Scientist: The target is a YbaB/EbfC family DNA-binding protein from Nocardiaceae: MAVSFEDPGQAADQLANWAEDLQRKAQRYQGLHGRMAGLTVTETSDDNRVTVTVDNTGVPTDIRLAEQTRGMDPSAVAAELMSCLRKAQATLRREVTSMVQDTVGDDDAGAAIINQYAERFPNPEEAQEDSDKPKGPVDEDEYYRRDSWLQ

The starting nanobody is: EVQLQASGGGLVQAGGSLRLSCAASGRTENIYVTAWFRQAPGKEREFVTAIRWSDGSTSYTDSVKGRFTISRDNAKNTVYLEMNSLKPEDTAVYYCATSGTVISPGNPGEEAYDYWGQGTQVTVSS

Structure prediction before any mutation:
Amino acid sequence: MAVSFEDPGQAADQLANWAEDLQRKAQRYQGLHGRMAGLTVTETSDDNRVTVTVDNTGVPTDIRLAEQTRGMDPSAVAAELMSCLRKAQATLRREVTSMVQDTVGDDDAGAAIINQYAERFPNPEEAQEDSDKPKGPVDEDEYYRRDSWLQ
Amino acid sequence: EVQLQASGGGLVQAGGSLRLSCAASGRTENIYVTAWFRQAPGKEREFVTAIRWSDGSTSYTDSVKGRFTISRDNAKNTVYLEMNSLKPEDTAVYYCATSGTVISPGNPGEEAYDYWGQGTQVTVSS
């Protein structure tokens, strides 16, 4: 914004207003950063057999198995755990989207954050749709970067 | 750091209605889910209903579905429980609780809730 200096008192008022607006914007983003950094998500499978907690980066920090899992095949438990983890990551994505929109509205920096989470944590239906396609190289770091870090 | 004040309880005849309030104060920016629990005399505290603040999604225990409605007022940092068609078995102390983490509204474990109100008595006479 260009500032006009036709009157020294008016120019000082315009600079003060501009500084206050910048400070308010900075405070909103600082608040958003704090809320995102503390965000954790806990999801539970449909039967309450598996519970997964992820941090704001989508990393699992807690996994609980209920007594009902004692009679399940280990592969079935693992599958339910992975499904629950993907649900938790999808919920994290939704919560970040809501948090950004509520805190900073529809600006370009907010949209970039939302898009980063959307690319890192596709919803379970998107991941399932890709299961029929041939996979590329099995380099875990390359696969993870493509899905999580480069966005 | 979050304080919860539950209110609105009282004595009511079966078939009547009450509205409970849970007002939050302090560091309310990190409240993600608010729930109502209830404890009848001599029984364990049980989950009633919860609401997620971000999207308004709700869950209800089966015995209150269709009769109770949870809602939120973000401007007042307050959650309401509208109880209709009250029955004598609804008699209990009703507690509100909040989670500082995002949990499923259908996850009723008490350890998921960080802050608890003092409770408000609801008594439903025959």
């Amino acid at each position: 914004m260009a500032v006009s200096f036709e009157d020294p008192g008016q120019a000082a008022d315009q600079l003060a207003n501009w500084a206050e607006d910048l400070q308010r914007k900075a405070q909103r983003y600082q608040g958003l950063h704090g809320r995102m950094a503390g965000l954790t998500v806990t999801e539970t499978s449909d039967d309450n057999r598996v519970t997964v907690t992820v941090d704001n980066t989508g990393v699992p920090t807690d996994i609980r198995l209920a007594e009902q899992t004692r009679g399940m095949d280990p592969s079935a438990v693992a599958a339910e755990l992975m499904s629950c983890l993907r649900k938790a990551q999808a919920t994290l994505r939704r919560e970040v989207t809501s948090m950004v929109q509520d805190t900073v509205g529809d600006d370009d920096a907010g949209a970039a954050i939302i898009n980063q989470y959307a690319e890192r944590f596709p919803n379970p239906e998107e991941a399932q749709e890709d299961s029929d396609k041939p996979k590329g190289p099995v380099d875990e770091d390359e696969y993870y970067r493509r899905d999580s870090w480069l966005q | 750091e979050v304080q919860l004040q539950a209110s609105g309880g009282g004595l009511v005849q079966a078939g009547g209605s009450l509205r409970l309030s849970c007002a939050a104060s302090g560091r309310t920016e990190n409240i993600y889910v608010t729930a109502w629990f209830r404890q009848a005399p001599g029984k364990e505290r049980e989950f009633v209903t919860a609401i997620r603040w971000s999207d308004g999604s709700t869950s209800y225990t089966d015995s209150v579905k269709g009769r109770f409605t949870i809602s939120r007022d973000n401007a007042k940092n307050t959650v309401y429980l509208e109880m209709n068609s009250l029955k004598p078995e609804d008699t209990a102390v009703y507690y509100c609780a909040t989670s500082g983490t995002v949990i499923s509204p259908g996850n009723p474990g008490e350890e998921a809730y960080d802050y608890w109100g003092q409770g408000t008595q609801v008594t439903v006479s025959s």

Colleague: All structures and binding changes described here are computational predictions, not experimental observations.

Scientist: Numbering sequentially along each chain, what does T101Y+V102G in the nanobody's CDR3 do?

Colleague: T101 only grazes target T40, while V102 rests against target V41 and E95 and hydrogen-bonds, backbone to backbone, with T40 and T42. The pair is predicted to be deleterious. No reliable pose emerges, but glycine may remove packing and loosen the paired backbone. The tyrosine could also contribute.

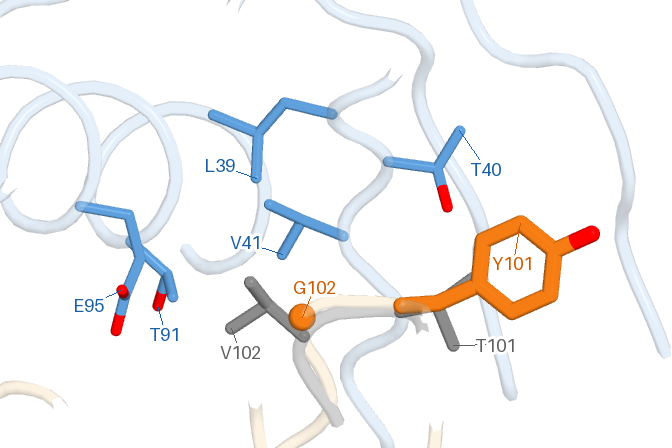
T101Y+V102G is overlaid on the parent's pose near target T40, V41 and E95, with old side chains gray, new ones orange and target residues blue. Here and below, any dashes link polar atoms that lie close in one sampled model; some don't hold up in repeat predictions, and the text doesn't count them.

Scientist: What about S54T+I103T?

Colleague: S54 in CDR2 hydrogen-bonds to target E95, and I103 in CDR3 brushes target T42. This candidate is predicted to be deleterious, and its placement is uncertain. Threonine keeps a hydroxyl at 54, though its branch might misdirect it; I can't separate that from losing the isoleucine.

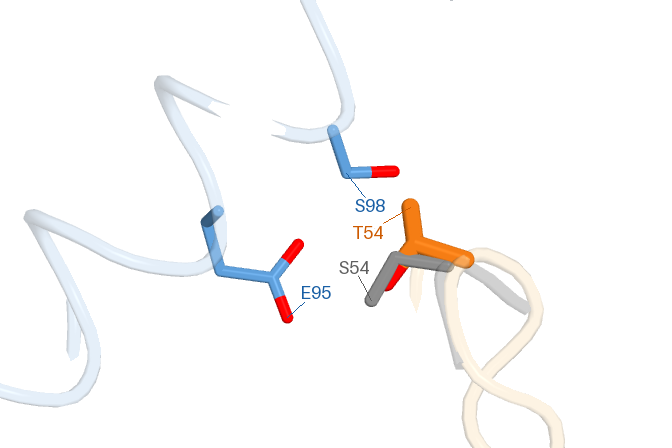
S54T is overlaid on the parent's pose beside target E95 and S98.

Scientist: How does Y32R+S54N fare?

Colleague: Y32 in CDR1 lies against target L39 and M99, and S54 bonds to target E95. The predicted effect is deleterious. The new contacts are unclear, but a charged arginine plausibly suits that hydrophobic patch less than a ring does.

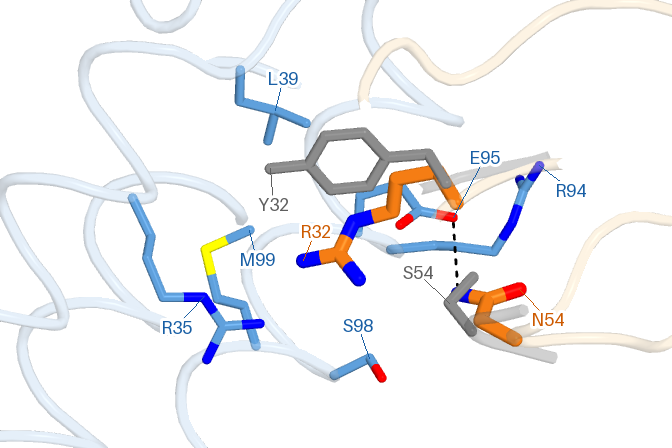
Y32R+S54N is shown with target L39, E95 and M99.

Scientist: And two aromatics in CDR2, R52Y+S54F?

Colleague: R52 sits near the like-charged target R94 but forms a salt bridge with target E95, which is also S54's partner. Replacing both is predicted to be deleterious. No convincing binding mode remains, perhaps because the rings give up the charge and the small hydrogen-bond donor that suited the glutamate.

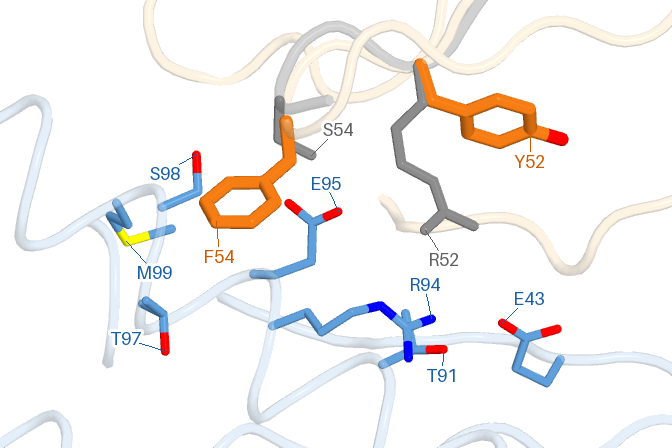
R52Y+S54F is overlaid on the parent's pose near target E43, R94 and E95.

Scientist: What happens with E29Y in CDR1?

Colleague: E29 has only glancing contact with target R35. The change is predicted to be neutral. Tyrosine engages R35 just as little, suggesting a peripheral position, and the starting nanobody remains the parent sequence.

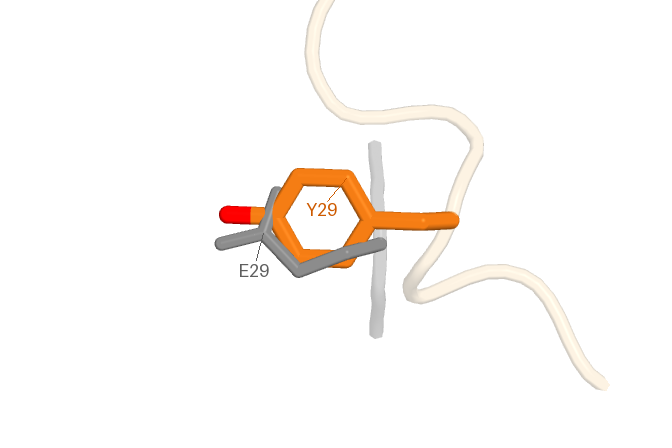
E29Y is shown with no target residue near enough to draw.

Scientist: What about R52E+S104F?

Colleague: R52 pairs with target E95, and S104 in CDR3 skims target T42 and E43. Together the changes are predicted to be deleterious, leaving no dependable pose. Glutamate might be repelled by E95, or phenylalanine might crowd the target's strand.

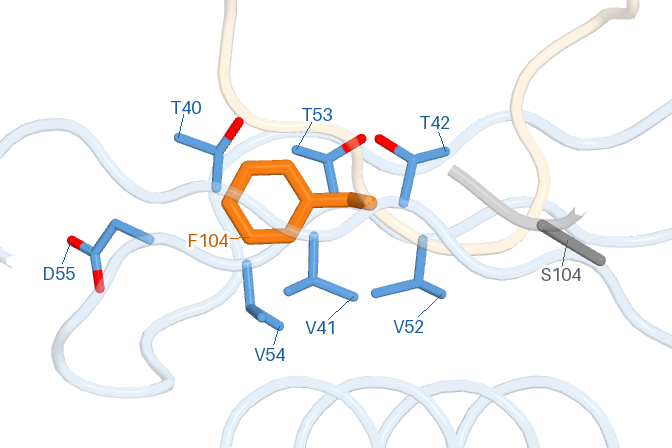
S104F is overlaid on the parent's pose near target T40, V41 and T42.

Scientist: And T101Q alone?

Colleague: T101 makes marginal contact with target T40. Glutamine here is predicted to be beneficial, so T101Q enters the parent sequence. It has no lasting partner on the target, and the contacts don't explain the gain.

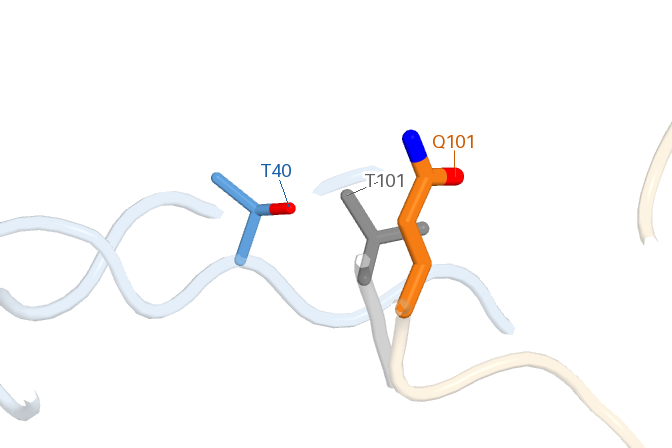
T101Q is shown beside target T40.

Scientist: On that background, what does S54K+V102Y do?

Colleague: S54 bonds to target E95, while V102 nestles against target V41 and E95 and pairs with the backbone of T42. This combination is predicted to be strongly deleterious, and the nanobody can't be placed reliably. Lysine could in principle pair with E95, but it may be too long here, and tyrosine may not fit valine's space.

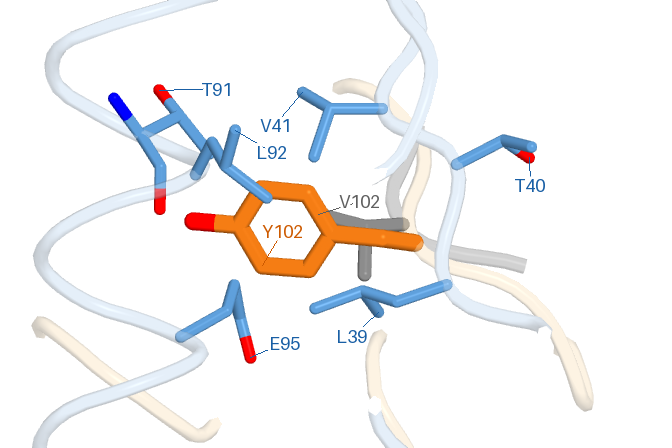
V102Y is overlaid on the parent's pose among target V41, T91, L92 and E95.

Scientist: What about reversing a charge with E29K?

Colleague: In the current parent sequence, E29 has a hydrogen bond to target R35 involving the backbone. The reversal is predicted to be neutral and isn't kept. Lysine retains that bond while bringing a positive charge near R35. As with tyrosine, side-chain identity seems to matter little here.

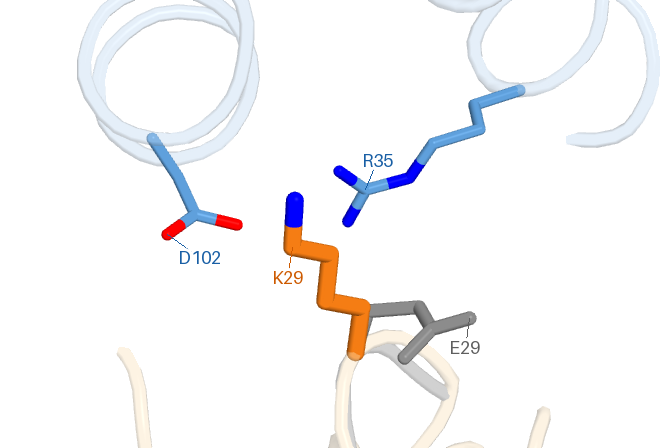
E29K is shown with target R35 and D102.

Scientist: How does Y32W+V102F compare?

Colleague: Y32 covers target L39 and M99, and V102 sits against target V41 and E95 with its backbone bonded to T42. Enlarging both is predicted to be strongly deleterious, with no trustworthy pose. Crowding is a reasonable guess. Every candidate replacing V102 so far loses ground, although each carries a second change.

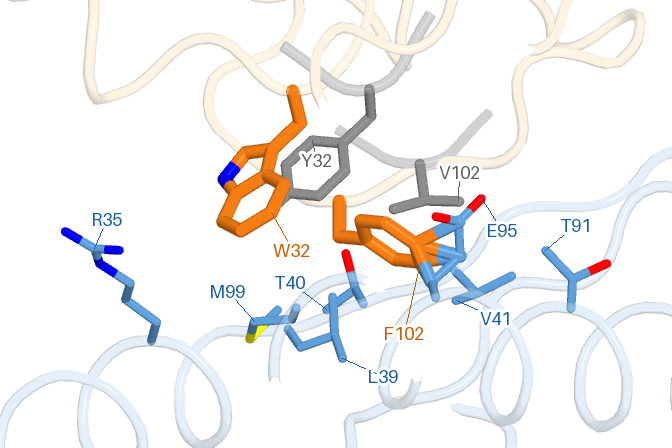
Y32W+V102F is shown with target L39, V41, E95 and M99.

Scientist: And Y32F by itself?

Colleague: This removes just the hydroxyl from the ring lying on target L39 and M99. The prediction is neutral. Phenylalanine keeps the same contacts, so the ring probably does the work. The parent sequence retains tyrosine.

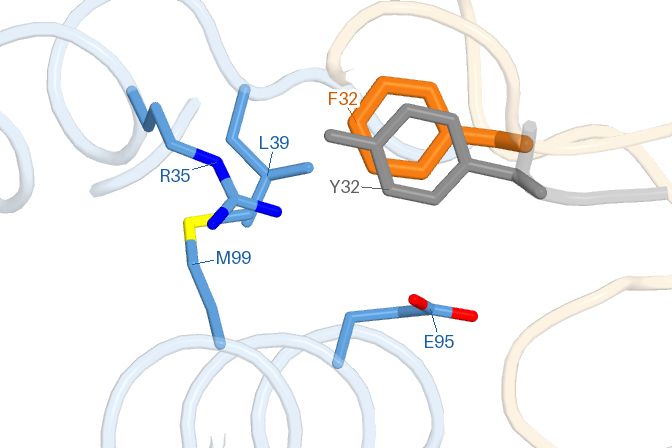
Y32F is shown beside target L39 and M99.

Scientist: Further along CDR3, what does N107I+A112Y do?

Colleague: Neither N107 nor A112 touches the target consistently. The pair is predicted to be strongly beneficial, and both changes join the parent sequence. I107 now lies on target T42 and T44, and Y112 hydrogen-bonds to target R64.

Elsewhere, binder I103 settles onto target T42, binder G106 gains a backbone hydrogen bond to target N48, and binder E111 forms a salt bridge with target R64. Binder D55 loses its salt bridge to target R94. The gain likely reflects broader coverage of the target's strands, with isoleucine suiting the threonine methyl groups and tyrosine reaching farther than alanine, but neither change can be credited alone.

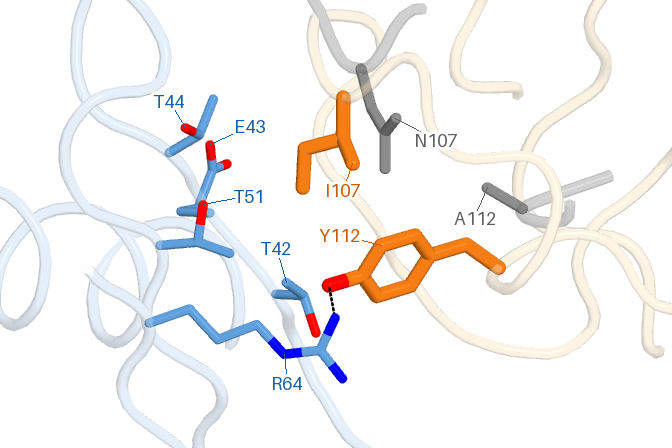
N107I+A112Y is shown with target T42, T44 and R64.

Scientist: What happens with R52N+Y112L?

Colleague: R52 now forms its salt bridge with target E43, still near target R94, and Y112 bonds to target R64. A strongly deleterious effect is predicted. N52 merely grazes target E95, and L112 has no persistent contact. Both side chains probably lack the reach and chemistry for the earlier interactions, though their shares of the loss are unknown.

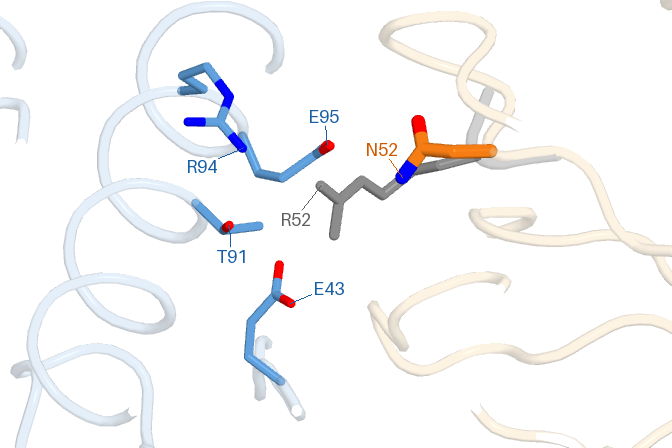
R52N is shown with target E43, R94 and E95.

Scientist: And P108E in CDR3?

Colleague: P108 lightly touches target N48. Glutamate is predicted to be neutral and isn't carried forward. It finds no stable partner, so there seems to be little contact to lose and none gained.

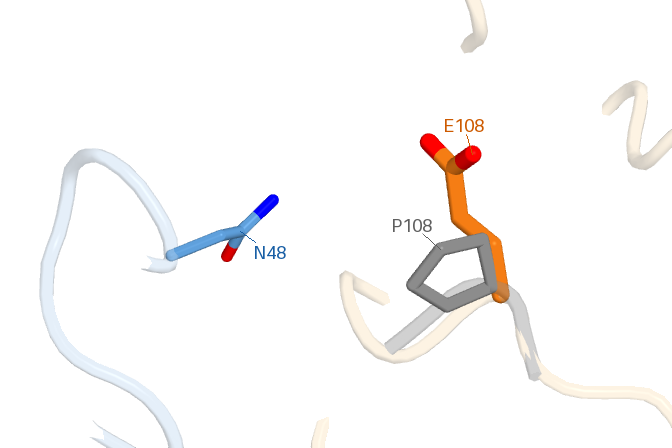
P108E is shown near target N48.

Scientist: What about G106Y+G109N in the same loop?

Colleague: G106 has the backbone hydrogen bond to target N48, while G109 makes no sustained contact. This candidate is predicted to be beneficial and becomes the parent sequence. Y106 keeps the bond and N109 still has no regular partner, so their contacts offer no explanation. Replacing flexible glycines might steady the loop.

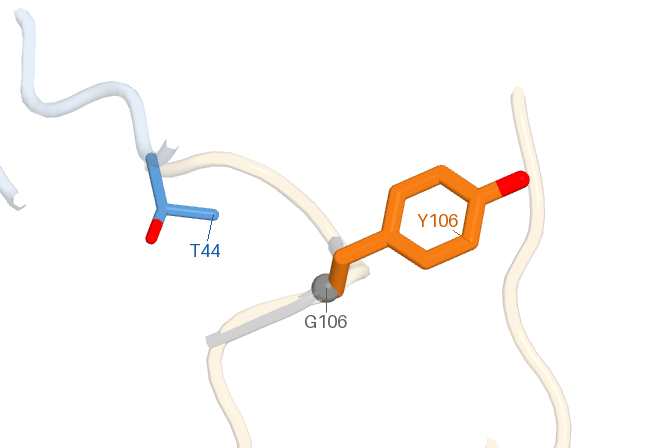
G106Y is shown near target T44.

Scientist: How does D55M+I107D fare?

Colleague: In this parent sequence, D55 in CDR2 leans on target R94 and again forms a salt bridge with it. I107 covers target T42 and T44. The changes are predicted to be strongly deleterious, and no clear pose results. Methionine cannot make the salt bridge, and aspartate puts a charge where a hydrophobic side chain packed; either could be costly.

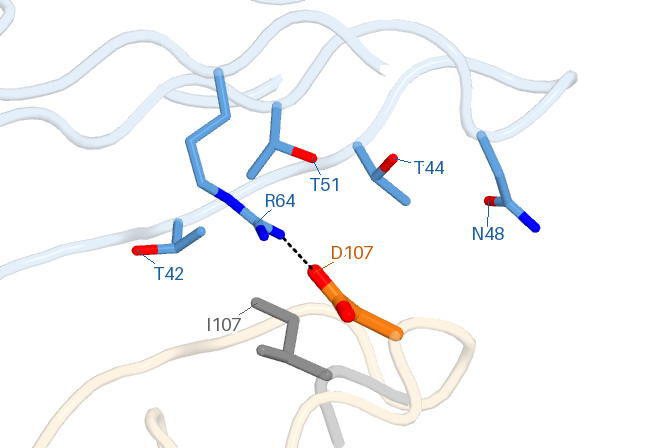
I107D is shown with target T42, T44, N48 and R64.

Scientist: What about D55G+I103V?

Colleague: D55 pairs with target R94, and I103 rests on target T42. The predicted outcome is strongly deleterious. G55 has no steady hold on the target, and V103 only just reaches T42. The loss could come from the missing charge pair, a looser CDR2 or the reduced packing.

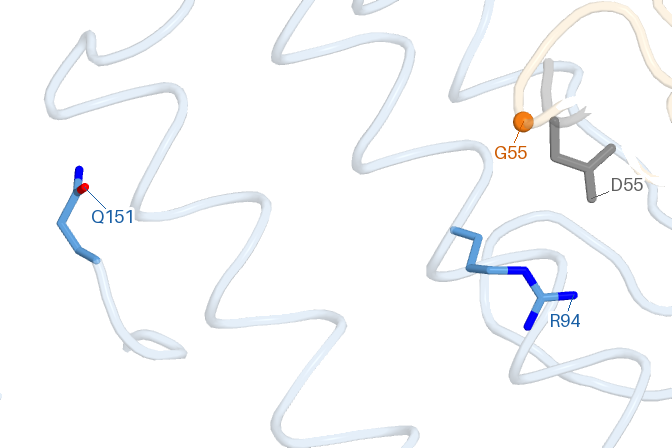
D55G is shown with target R94 and Q151.

Scientist: And I103V on its own?

Colleague: I103 packs against target T42, and shortening it is predicted to be neutral, so the parent sequence stands. Valine's contact is again faint, apparently at little cost. That points to D55G as the main source of the previous candidate's loss.

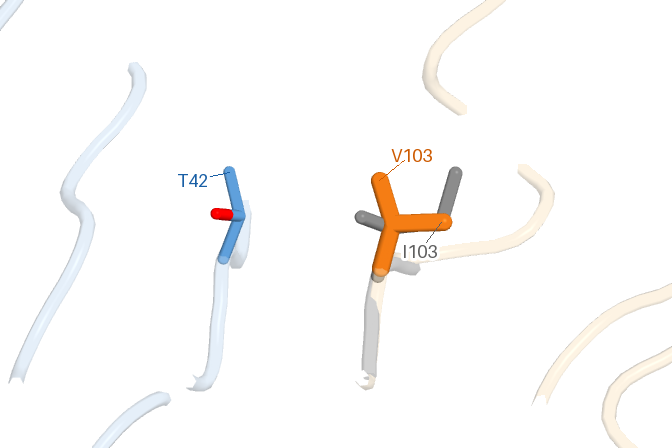
I103V is shown beside target T42.

Scientist: Which sequence comes out best overall?

Colleague: The one carrying T101Q+G106Y+N107I+G109N+A112Y, which is predicted to bind far better than the start and has a confidently modelled interface: EVQLQASGGGLVQAGGSLRLSCAASGRTENIYVTAWFRQAPGKEREFVTAIRWSDGSTSYTDSVKGRFTISRDNAKNTVYLEMNSLKPEDTAVYYCATSGQVISPYIPNEEYYDYWGQGTQVTVSS

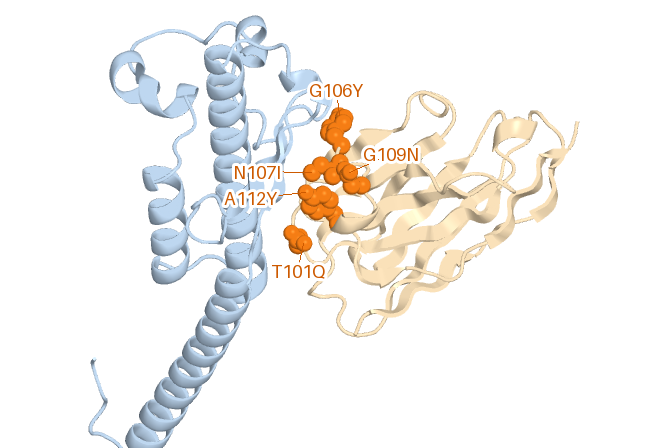
The whole final complex shows the target in pale blue and the binder in pale orange, with side chains that differ from the start as orange spheres.

Scientist: So what does this target want from a binder?

Colleague: The predictions favor a CDR3 that runs along the target's strand, with binder V102 bonding to the backbone of target T40 and T42, and binder S104 to that of T42. Compact side chains seem to suit both positions. Further along, they favor hydrophobic binder I107 over target T42 and T44, with acidic E111 and hydrogen-bonding Y112 from the binder meeting target R64. Binder Q101 and the pair Y106 and N109 are also favored, for reasons the contacts leave open.

In CDR2, the preferred chemistry is polar and complementary: binder R52 for target E43, binder S54 for target E95, and binder D55 for target R94. At binder position 32, either tyrosine or phenylalanine serves against target L39. Binder positions 29 and 108 tolerate the changes tried, and 103 accepts valine.

The predictions argue against glycine or large rings at binder position 102, arginine or tryptophan at 32, bulk at 104, aspartate at 107, leucine at 112, and replacing CDR2's charged and hydrogen-bonding residues. These warnings all come from paired changes, and the case for keeping binder D55 is the most direct.